# An antibody Fv against a Pseudidiomarina DUF4926 protein

The starting design is an antibody Fv that sits across strands and loops of its target, a DUF4926 domain-containing protein from Pseudidiomarina. All structures and binding effects here are computational predictions, with no experimental measurements behind them.

Target sequence: MQTAIFSHDEAVSLIHCAVYPNTSADPSIAEIGVVVGLLDMNDEVELIVKFQSSVSQYTKSELISQFVIES

Starting design: VH: EVQLVQSGAEVKKPGESLNISCKASGYTFTDYALAWVRQLPGKGLEWMGIIFPGLDLTRYSPSFQGQVTISADKSISTAYLQWRSLKASDSAVYYCARNGGYGRGLDLWGRGTLVTVSS VL: QSVLTQPPSVSGAPGQRVTISCAGSSSNLGEGTSVYWYQQLPGTAPKLLIYGNNKRPSGVPDRFSGSKSGTSASLAITGLQAEDEADYYCQSPDTSNRLVAVFGTGTKVTVL

Predicted starting complex, target first:
Amino acid sequence: MQTAIFSHDEAVSLIHCAVYPNTSADPSIAEIGVVVGLLDMNDEVELIVKFQSSVSQYTKSELISQFVIES
Amino acid sequence: EVQLVQSGAEVKKPGESLNISCKASGYTFTDYALAWVRQLPGKGLEWMGIIFPGLDLTRYSPSFQGQVTISADKSISTAYLQWRSLKASDSAVYYCARNGGYGRGLDLWGRGTLVTVSS
Amino acid sequence: QSVLTQPPSVSGAPGQRVTISCAGSSSNLGEGTSVYWYQQLPGTAPKLLIYGNNKRPSGVPDRFSGSKSGTSASLAITGLQAEDEADYYCQSPDTSNRLVAVFGTGTKVTVL
């Protein structure tokens, strides 16, 4: 069973992983994000994801609803 | 005008290191991904790996992970394929190819670099 | 690793239609992936022929067409010409990690 929030250990293990839209058959560089860190300042851990032109933060539920985390 | 220019043919001995290059011109290097493709003599194409220079991200096919290093120098729009210690079985033509983005696939190819490894 | 299997060769007379199959599995030609086709003329670098299953880049004649169904793909060449004699490769991303890809085993087209 997958938990609804990132544990700290889980978030650290995802640093340097790529994410891409679950709808993208062949993701372009504009669609790919790289996990570059975590943010542990709120009630739950968020991942910091760098895209070519932006940086965003995601909770676990936000991330997995939009992206596949590369396996 | 838009092109990938690969370094020249190499003749090497087993155990030697090698760094071959692929220079992009006519487009913004950091806006596209670049793949390396091997073709053994008389054989088909093999996908080796890909670099996304604008993301500092590199990924390899499982059979090439740990066998070669793919890197880039963004300041000179150049990608590299490197071996620490060549084997005779590395004798092949190596192509670089740009992924055009937006599902376009490998839409721009270098001419290939012939690598011959023999004692 | 996933494998995209193509026939080693197909042949046809000028003007005929030939097809090249590309047999995959859910791990490379499954739902949500795309197939690409590349032509390699003798002694030259490969060239993109078909992307996104069935789309042609500018400059590729409409006698080349692609399709994908289930875990299989096909390239058709109609009006076969002598200059179509080449090696043809399908390619798709890996379904579980779309940052990596695999080429098919390759098909030599011979014009009789």

Binder residues carry H: for the heavy chain or L: for the light chain, and unprefixed residues belong to the target. Numbering runs sequentially along each chain, without an antibody numbering scheme.

In CDR-H2, H:F52, H:L55 and H:L57 cover a hydrophobic patch formed by I29, I32, V34 and F51, while H:R59 makes a salt bridge with E70 and a hydrogen bond to the H16 backbone. H:T30 and H:D31 hydrogen-bond to Q52. In the light chain, L:Y36 bonds to D26 and L:N97 to E70, and L:S96, L:R98 and L:L99 gather around Y20.

Each mutant is built from, and compared with, the working design, meaning the best one so far.

## 1. H:55, H:102 and L:97

What happens with L to S at position H:55, Y to W at position H:102 and N to A at position L:97?

Result: The predicted effect is strongly negative, and the working design stays. The mutant has no reliable pose, so explanations are inferences from the old contacts. Serine is too small and polar to replace leucine against I29, I32 and F51, and alanine cannot reproduce asparagine's hydrogen bond to E70. H:Y102 only grazed S28 and A30. The blame cannot be divided among the three.

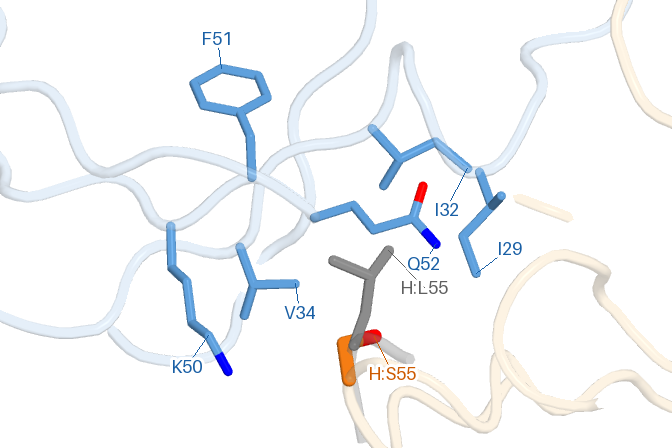
L to S at position H:55, overlaid on the earlier pose near I29, I32, F51 and Q52, with the old side chain gray, the new one orange and target residues blue. The close-ups each come from a single predicted structure, whose polar contacts are dashed; only those that persist from model to model count as bonds in the text.

## 2. H:30, L:34 and L:99

How does the binder take T to Y at position H:30, S to M at position L:34 and L to N at position L:99?

Result: This mutant is rejected, with a strongly negative predicted effect. Its placement on the target is uncertain. L:L99 lay against Y20 and I32, nonpolar surfaces that probably suit asparagine poorly. The bulkier residues at H:30, whose backbone bonded to Q52, and at L:34, beside A25, could also contribute.

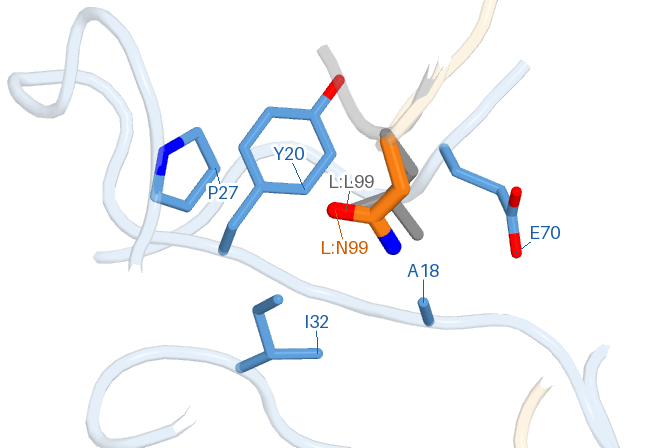
L to N at position L:99, overlaid on the earlier pose near Y20, P27 and I32.

## 3. H:57, H:102 and L:99

What follows from L to F at position H:57, Y to F at position H:102 and L to Q at position L:99?

Result: The predicted effect is again strongly negative, so nothing is kept. No dependable pose emerges. A second polar amide at L:99 fits the idea that Y20 and I32 prefer a hydrocarbon partner. However, phenylalanine at H:57 might crowd V34, and the missing hydroxyl at H:102 cannot be excluded.

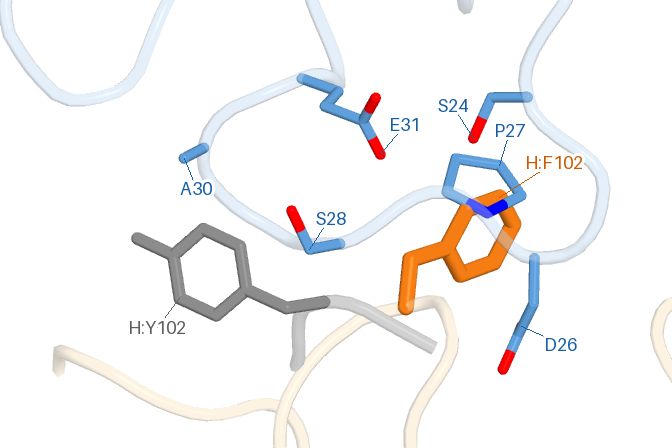
Y to F at position H:102, overlaid on the earlier pose near D26, S28 and A30.

## 4. L:98

What does R to L at position L:98 do alone?

Result: It has a strongly negative predicted effect and is dropped. Arginine lay along Y20, A25 and P27, bonding through its own backbone to Y20 and reaching the backbone of S24. Leucine is shorter and has no side-chain donor, which may matter in this setting, although the mutant's pose is too uncertain to tell.

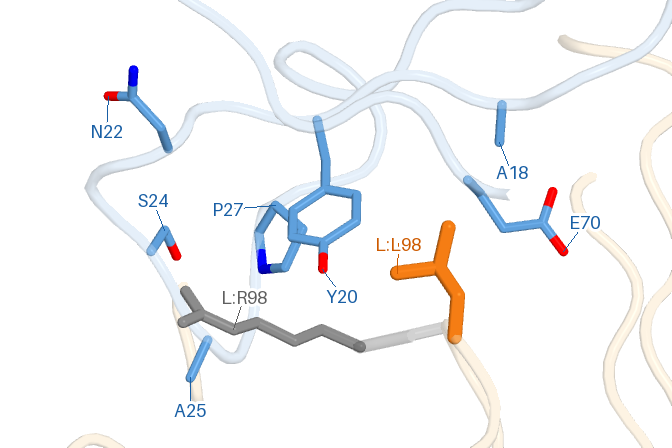
R to L at position L:98, near Y20, S24, A25 and P27.

## 5. L:34

How does S to N at position L:34 fare?

Result: The predicted effect is positive, and this mutant becomes the working design. Both serine and asparagine only brush A25, so the contacts do not explain the gain.

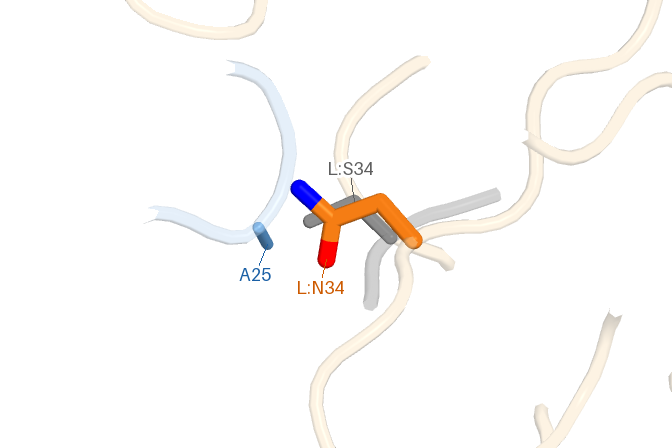
S to N at position L:34, beside A25.

## 6. H:54, L:96 and L:98

What comes of G to V at position H:54, S to E at position L:96 and R to Y at position L:98?

Result: Together their predicted effect is negative, and none is retained. H:V54 gains a backbone hydrogen bond to K50 and rests against Q52, while H:L55 trades I29 for V34 and K50. L:E96 makes no lasting contact. L:Y98 still meets Y20 but lacks arginine's hydrogen bonds and its contact with A25 and P27. These light-chain losses may outweigh the heavy-chain gains.

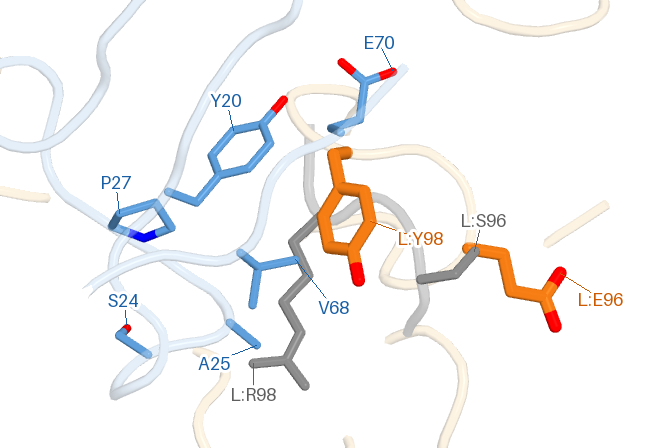
R to Y at position L:98 and S to E at position L:96, near Y20, A25, P27 and E70.

## 7. L:32

What is the effect of G to K at position L:32?

Result: The prediction is negative, leaving the working design as it is. Glycine skimmed A25, and lysine adds only a faint contact with N22. Nearby, L:N34 gains a hydrogen bond to D26 while L:Y36 stops resting against that residue. This exchange offers no clear cause.

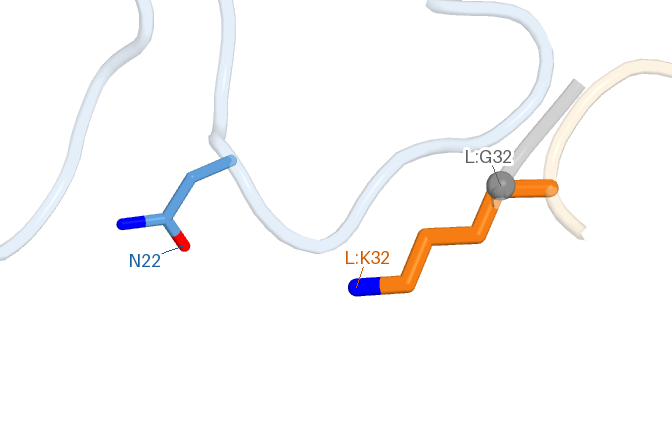
G to K at position L:32, near N22.

## 8. L:96

How does the design respond to S to N at position L:96?

Result: A negative predicted effect rules the mutation out here. Serine lightly touched Y20 and S71, whereas asparagine grazes only Y20. L:R98 also loses its packing against P27, so the cost may come indirectly from a shift in CDR-L3.

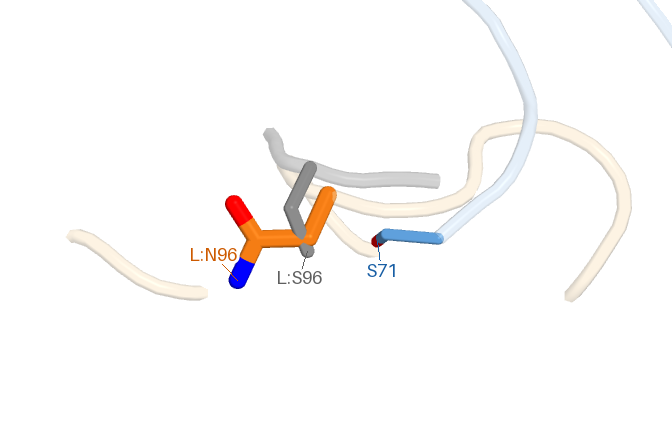
S to N at position L:96, near S71.

## 9. H:99, L:32 and L:98

What happens when N to E at position H:99 joins G to K at position L:32 and R to L at position L:98?

Result: The combination has a positive predicted effect, and all three enter the working design. L:L98 keeps the backbone bond to Y20 and packs against Y20 and P27, whose rings suit a nonpolar side chain. L:K32 skims N22, S24 and A25. H:E99 gives up a slight contact with D26, and H:L55 loses its packing on I29 and Q52.

Both light-chain mutations were unfavorable alone. H:E99, their pairing or, for L:L98, the presence of L:N34 could account for the reversal, which the contacts leave unexplained.

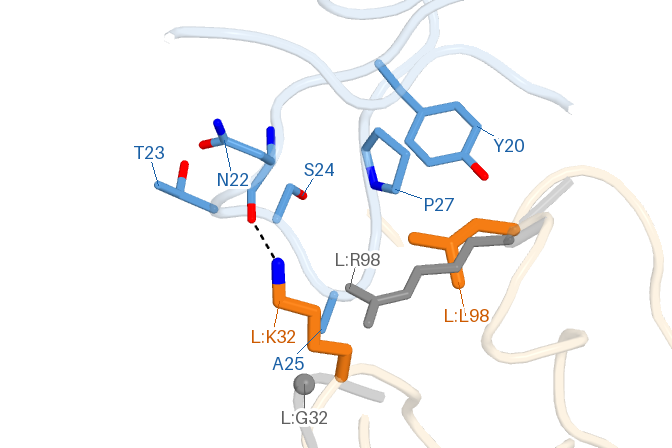
R to L at position L:98 and G to K at position L:32, near Y20, N22, A25 and P27.

## 10. H:30, H:33 and H:59

What do T to L at position H:30, A to M at position H:33 and R to Y at position H:59 bring?

Result: The predicted effect is strongly negative, and the mutant is discarded. It cannot be placed with confidence. Tyrosine lacks the charge for H:R59's salt bridge with E70, a plausible cause. The other mutations add bulk at positions that had just grazed Q52 and I29, and may share the responsibility.

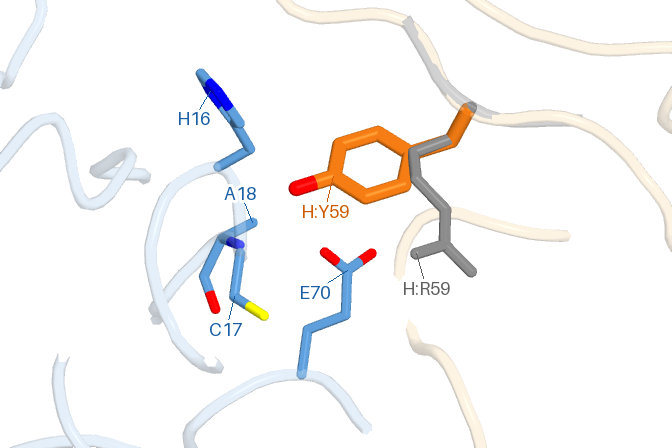
R to Y at position H:59, overlaid on the earlier pose near H16 and E70.

## 11. H:31, H:57 and L:96

How about D to R at position H:31, L to D at position H:57 and S to R at position L:96?

Result: With a strongly negative predicted effect, this set is left behind. No trustworthy pose is found. H:L57 sat lightly against H16, A18, I32 and V34, mostly nonpolar surroundings where aspartate's charge is probably costly. Long arginines might also disturb H:31 near I29 and Q52, or the backbone bond that L:S96 makes to Y20 in the working design.

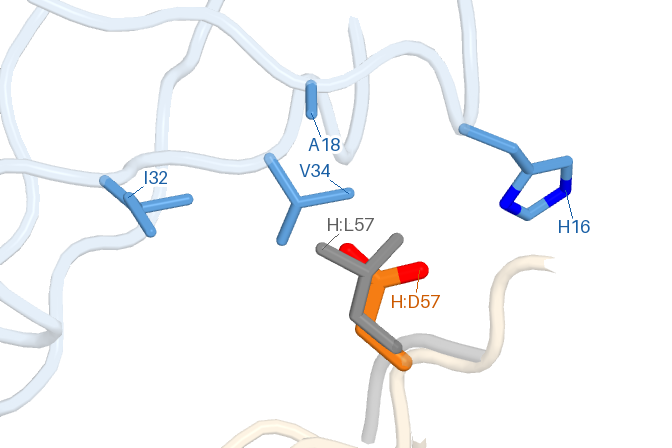
L to D at position H:57, overlaid on the earlier pose near H16, A18, I32 and V34.

## 12. L:96, L:97 and L:98

What follows S to N at position L:96, N to L at position L:97 and L to I at position L:98?

Result: The predicted effect is negative, so the working design stands. L:L97 cannot hydrogen-bond to E70 through its side chain, and positions L:96 and L:98 lose their backbone bonds to Y20. L:I98 packs on Y20 and A25 but leaves P27, while L:L99 slips off Y20 and H:Y102 off S28. CDR-L3 appears to loosen as a whole.

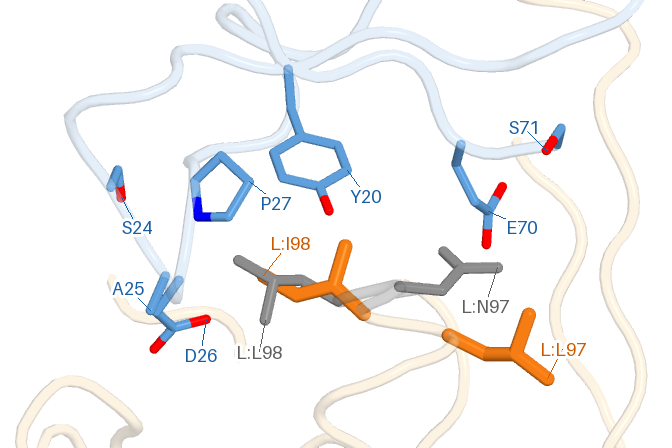
L to I at position L:98 and N to L at position L:97, near Y20, P27 and E70.

## 13. L:96

What does S to N at position L:96 do alone in the present working design?

Result: The predicted effect is neutral, and serine stays. The backbone bond to Y20 gives way to light contact with Y20 and S71, so that bond seems dispensable. This also suggests that the mutations at L:97 and L:98 drove the decline in mutant 12.

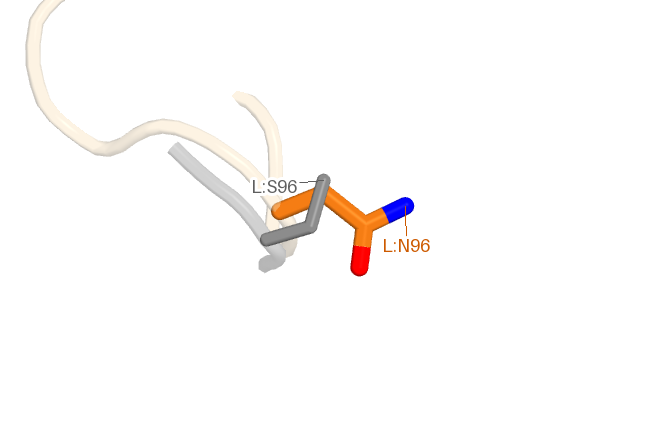
S to N at position L:96, with no target residue close enough to draw.

## 14. L:95

What about T to V at position L:95?

Result: Essentially no change is predicted, and the mutation is not adopted. The two residues have similar shapes, and neither holds a steady contact with the target. H:Y102 loses its packing on S28 at no evident cost.

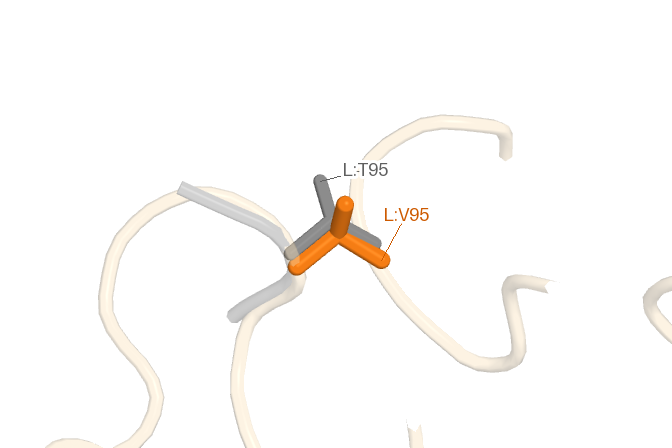
T to V at position L:95, with no target residue close enough to draw.

## 15. L:100

How does V to L at position L:100 turn out?

Result: Its predicted effect is positive, and leucine joins the working design. Neither side chain engages the target steadily, and H:Y102 again leaves S28. Leucine might support CDR-L3 from within the antibody, but the contacts do not show why it helps.

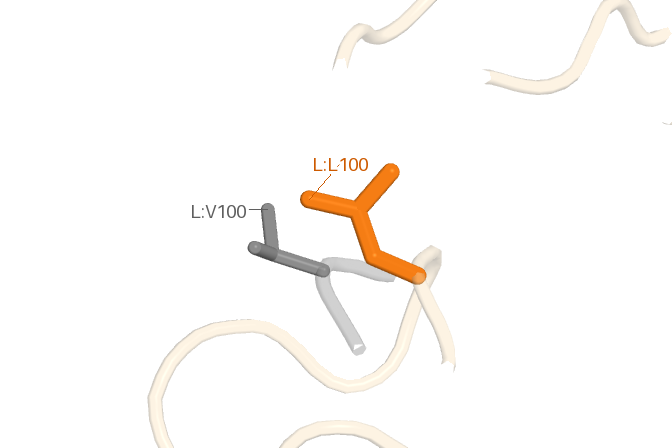
V to L at position L:100, with no target residue close enough to draw.

## 16. H:101, L:94 and L:96

What comes of G to S at position H:101, D to M at position L:94 and S to N at position L:96?

Result: The predicted effect is positive, and the working design takes all three. None of these positions held a steady target contact beforehand, and afterwards only L:N96 brushes Y20 and S71. Changes in loop shape or charge are possible causes, but the contacts give no answer and no single mutation can be credited.

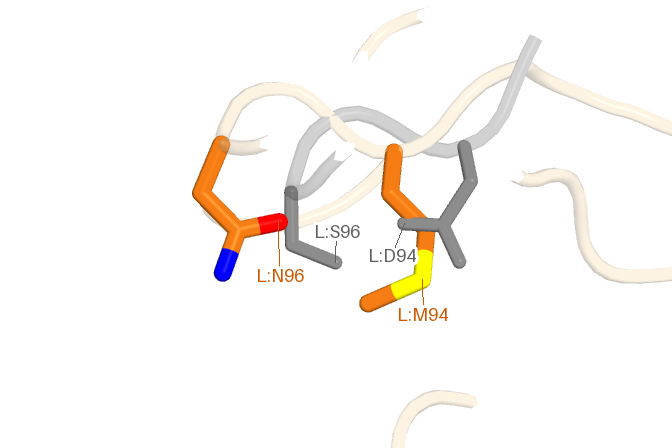
S to N at position L:96 and D to M at position L:94, with no target residue close enough to draw.

## 17. L:31, L:93 and L:95

What happens with E to D at position L:31, P to N at position L:93 and T to V at position L:95?

Result: The predicted effect is strongly negative, and the mutant is set aside. L:D31 now grazes A25, L:93 still grazes D26, and L:95 stays clear of the target. Larger changes occur elsewhere: L:M94 settles on Y20 and P27, and L:N97 abandons E70 for a backbone bond to Y20. H:T30 also loses its bond to Q52. Removing the rigid proline may let CDR-L3 rearrange, though that mutation is not tested alone.

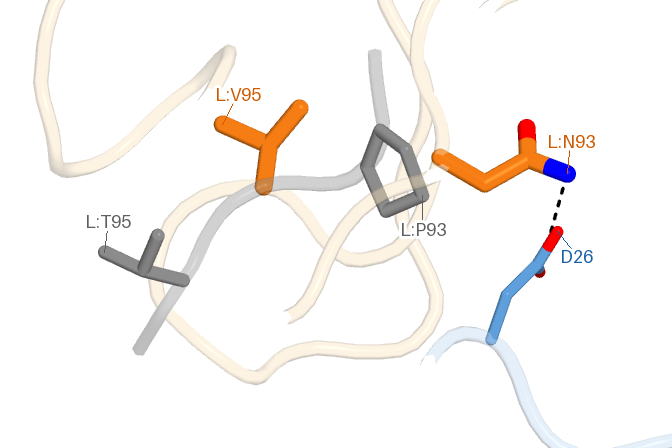
P to N at position L:93 and T to V at position L:95, shown with D26.

## The final design

Mutant 16 is the best overall, with a confidently modelled interface and a strongly positive predicted effect relative to the start. It carries H:E99, H:S101, L:K32, L:N34, L:M94, L:N96, L:L98 and L:L100.

Final design: VH: EVQLVQSGAEVKKPGESLNISCKASGYTFTDYALAWVRQLPGKGLEWMGIIFPGLDLTRYSPSFQGQVTISADKSISTAYLQWRSLKASDSAVYYCAREGSYGRGLDLWGRGTLVTVSS VL: QSVLTQPPSVSGAPGQRVTISCAGSSSNLGEKTNVYWYQQLPGTAPKLLIYGNNKRPSGVPDRFSGSKSGTSASLAITGLQAEDEADYYCQSPMTNNLLLAVFGTGTKVTVL

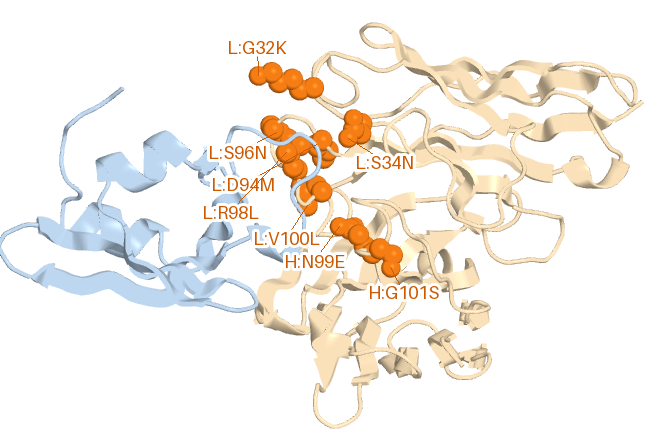
The final complex, with the target pale blue, the binder pale orange and side chains that differ from the start as orange spheres.

## What the predictions favor

The predictions favor hydrophobic side chains on the target's nonpolar surfaces: H:F52 on I29 and I32, H:L55 on I32 and F51, H:L57 on V34, and L:L99 on Y20 and I32. Leucine at L:98 covers Y20, A25 and P27 and bonds to Y20 through its backbone, but it is favored only alongside other mutations.

Around these surfaces, the modelled interface pairs polar groups. E70 takes a salt bridge from H:R59 and a hydrogen bond from L:N97, D26 bonds to L:N34 and L:Y36, K50 pairs with acidic H:D56, and Q52 meets the H:T30 backbone.

The predictions argue against polar or charged residues at H:55, H:57 and L:99, against removing E70's partners and, more tentatively, against replacing L:P93. All these cautions come from combined mutants. Positions with little direct contact, such as L:100, are still worth varying, and a mutation that is unfavorable in one setting may be accepted in another.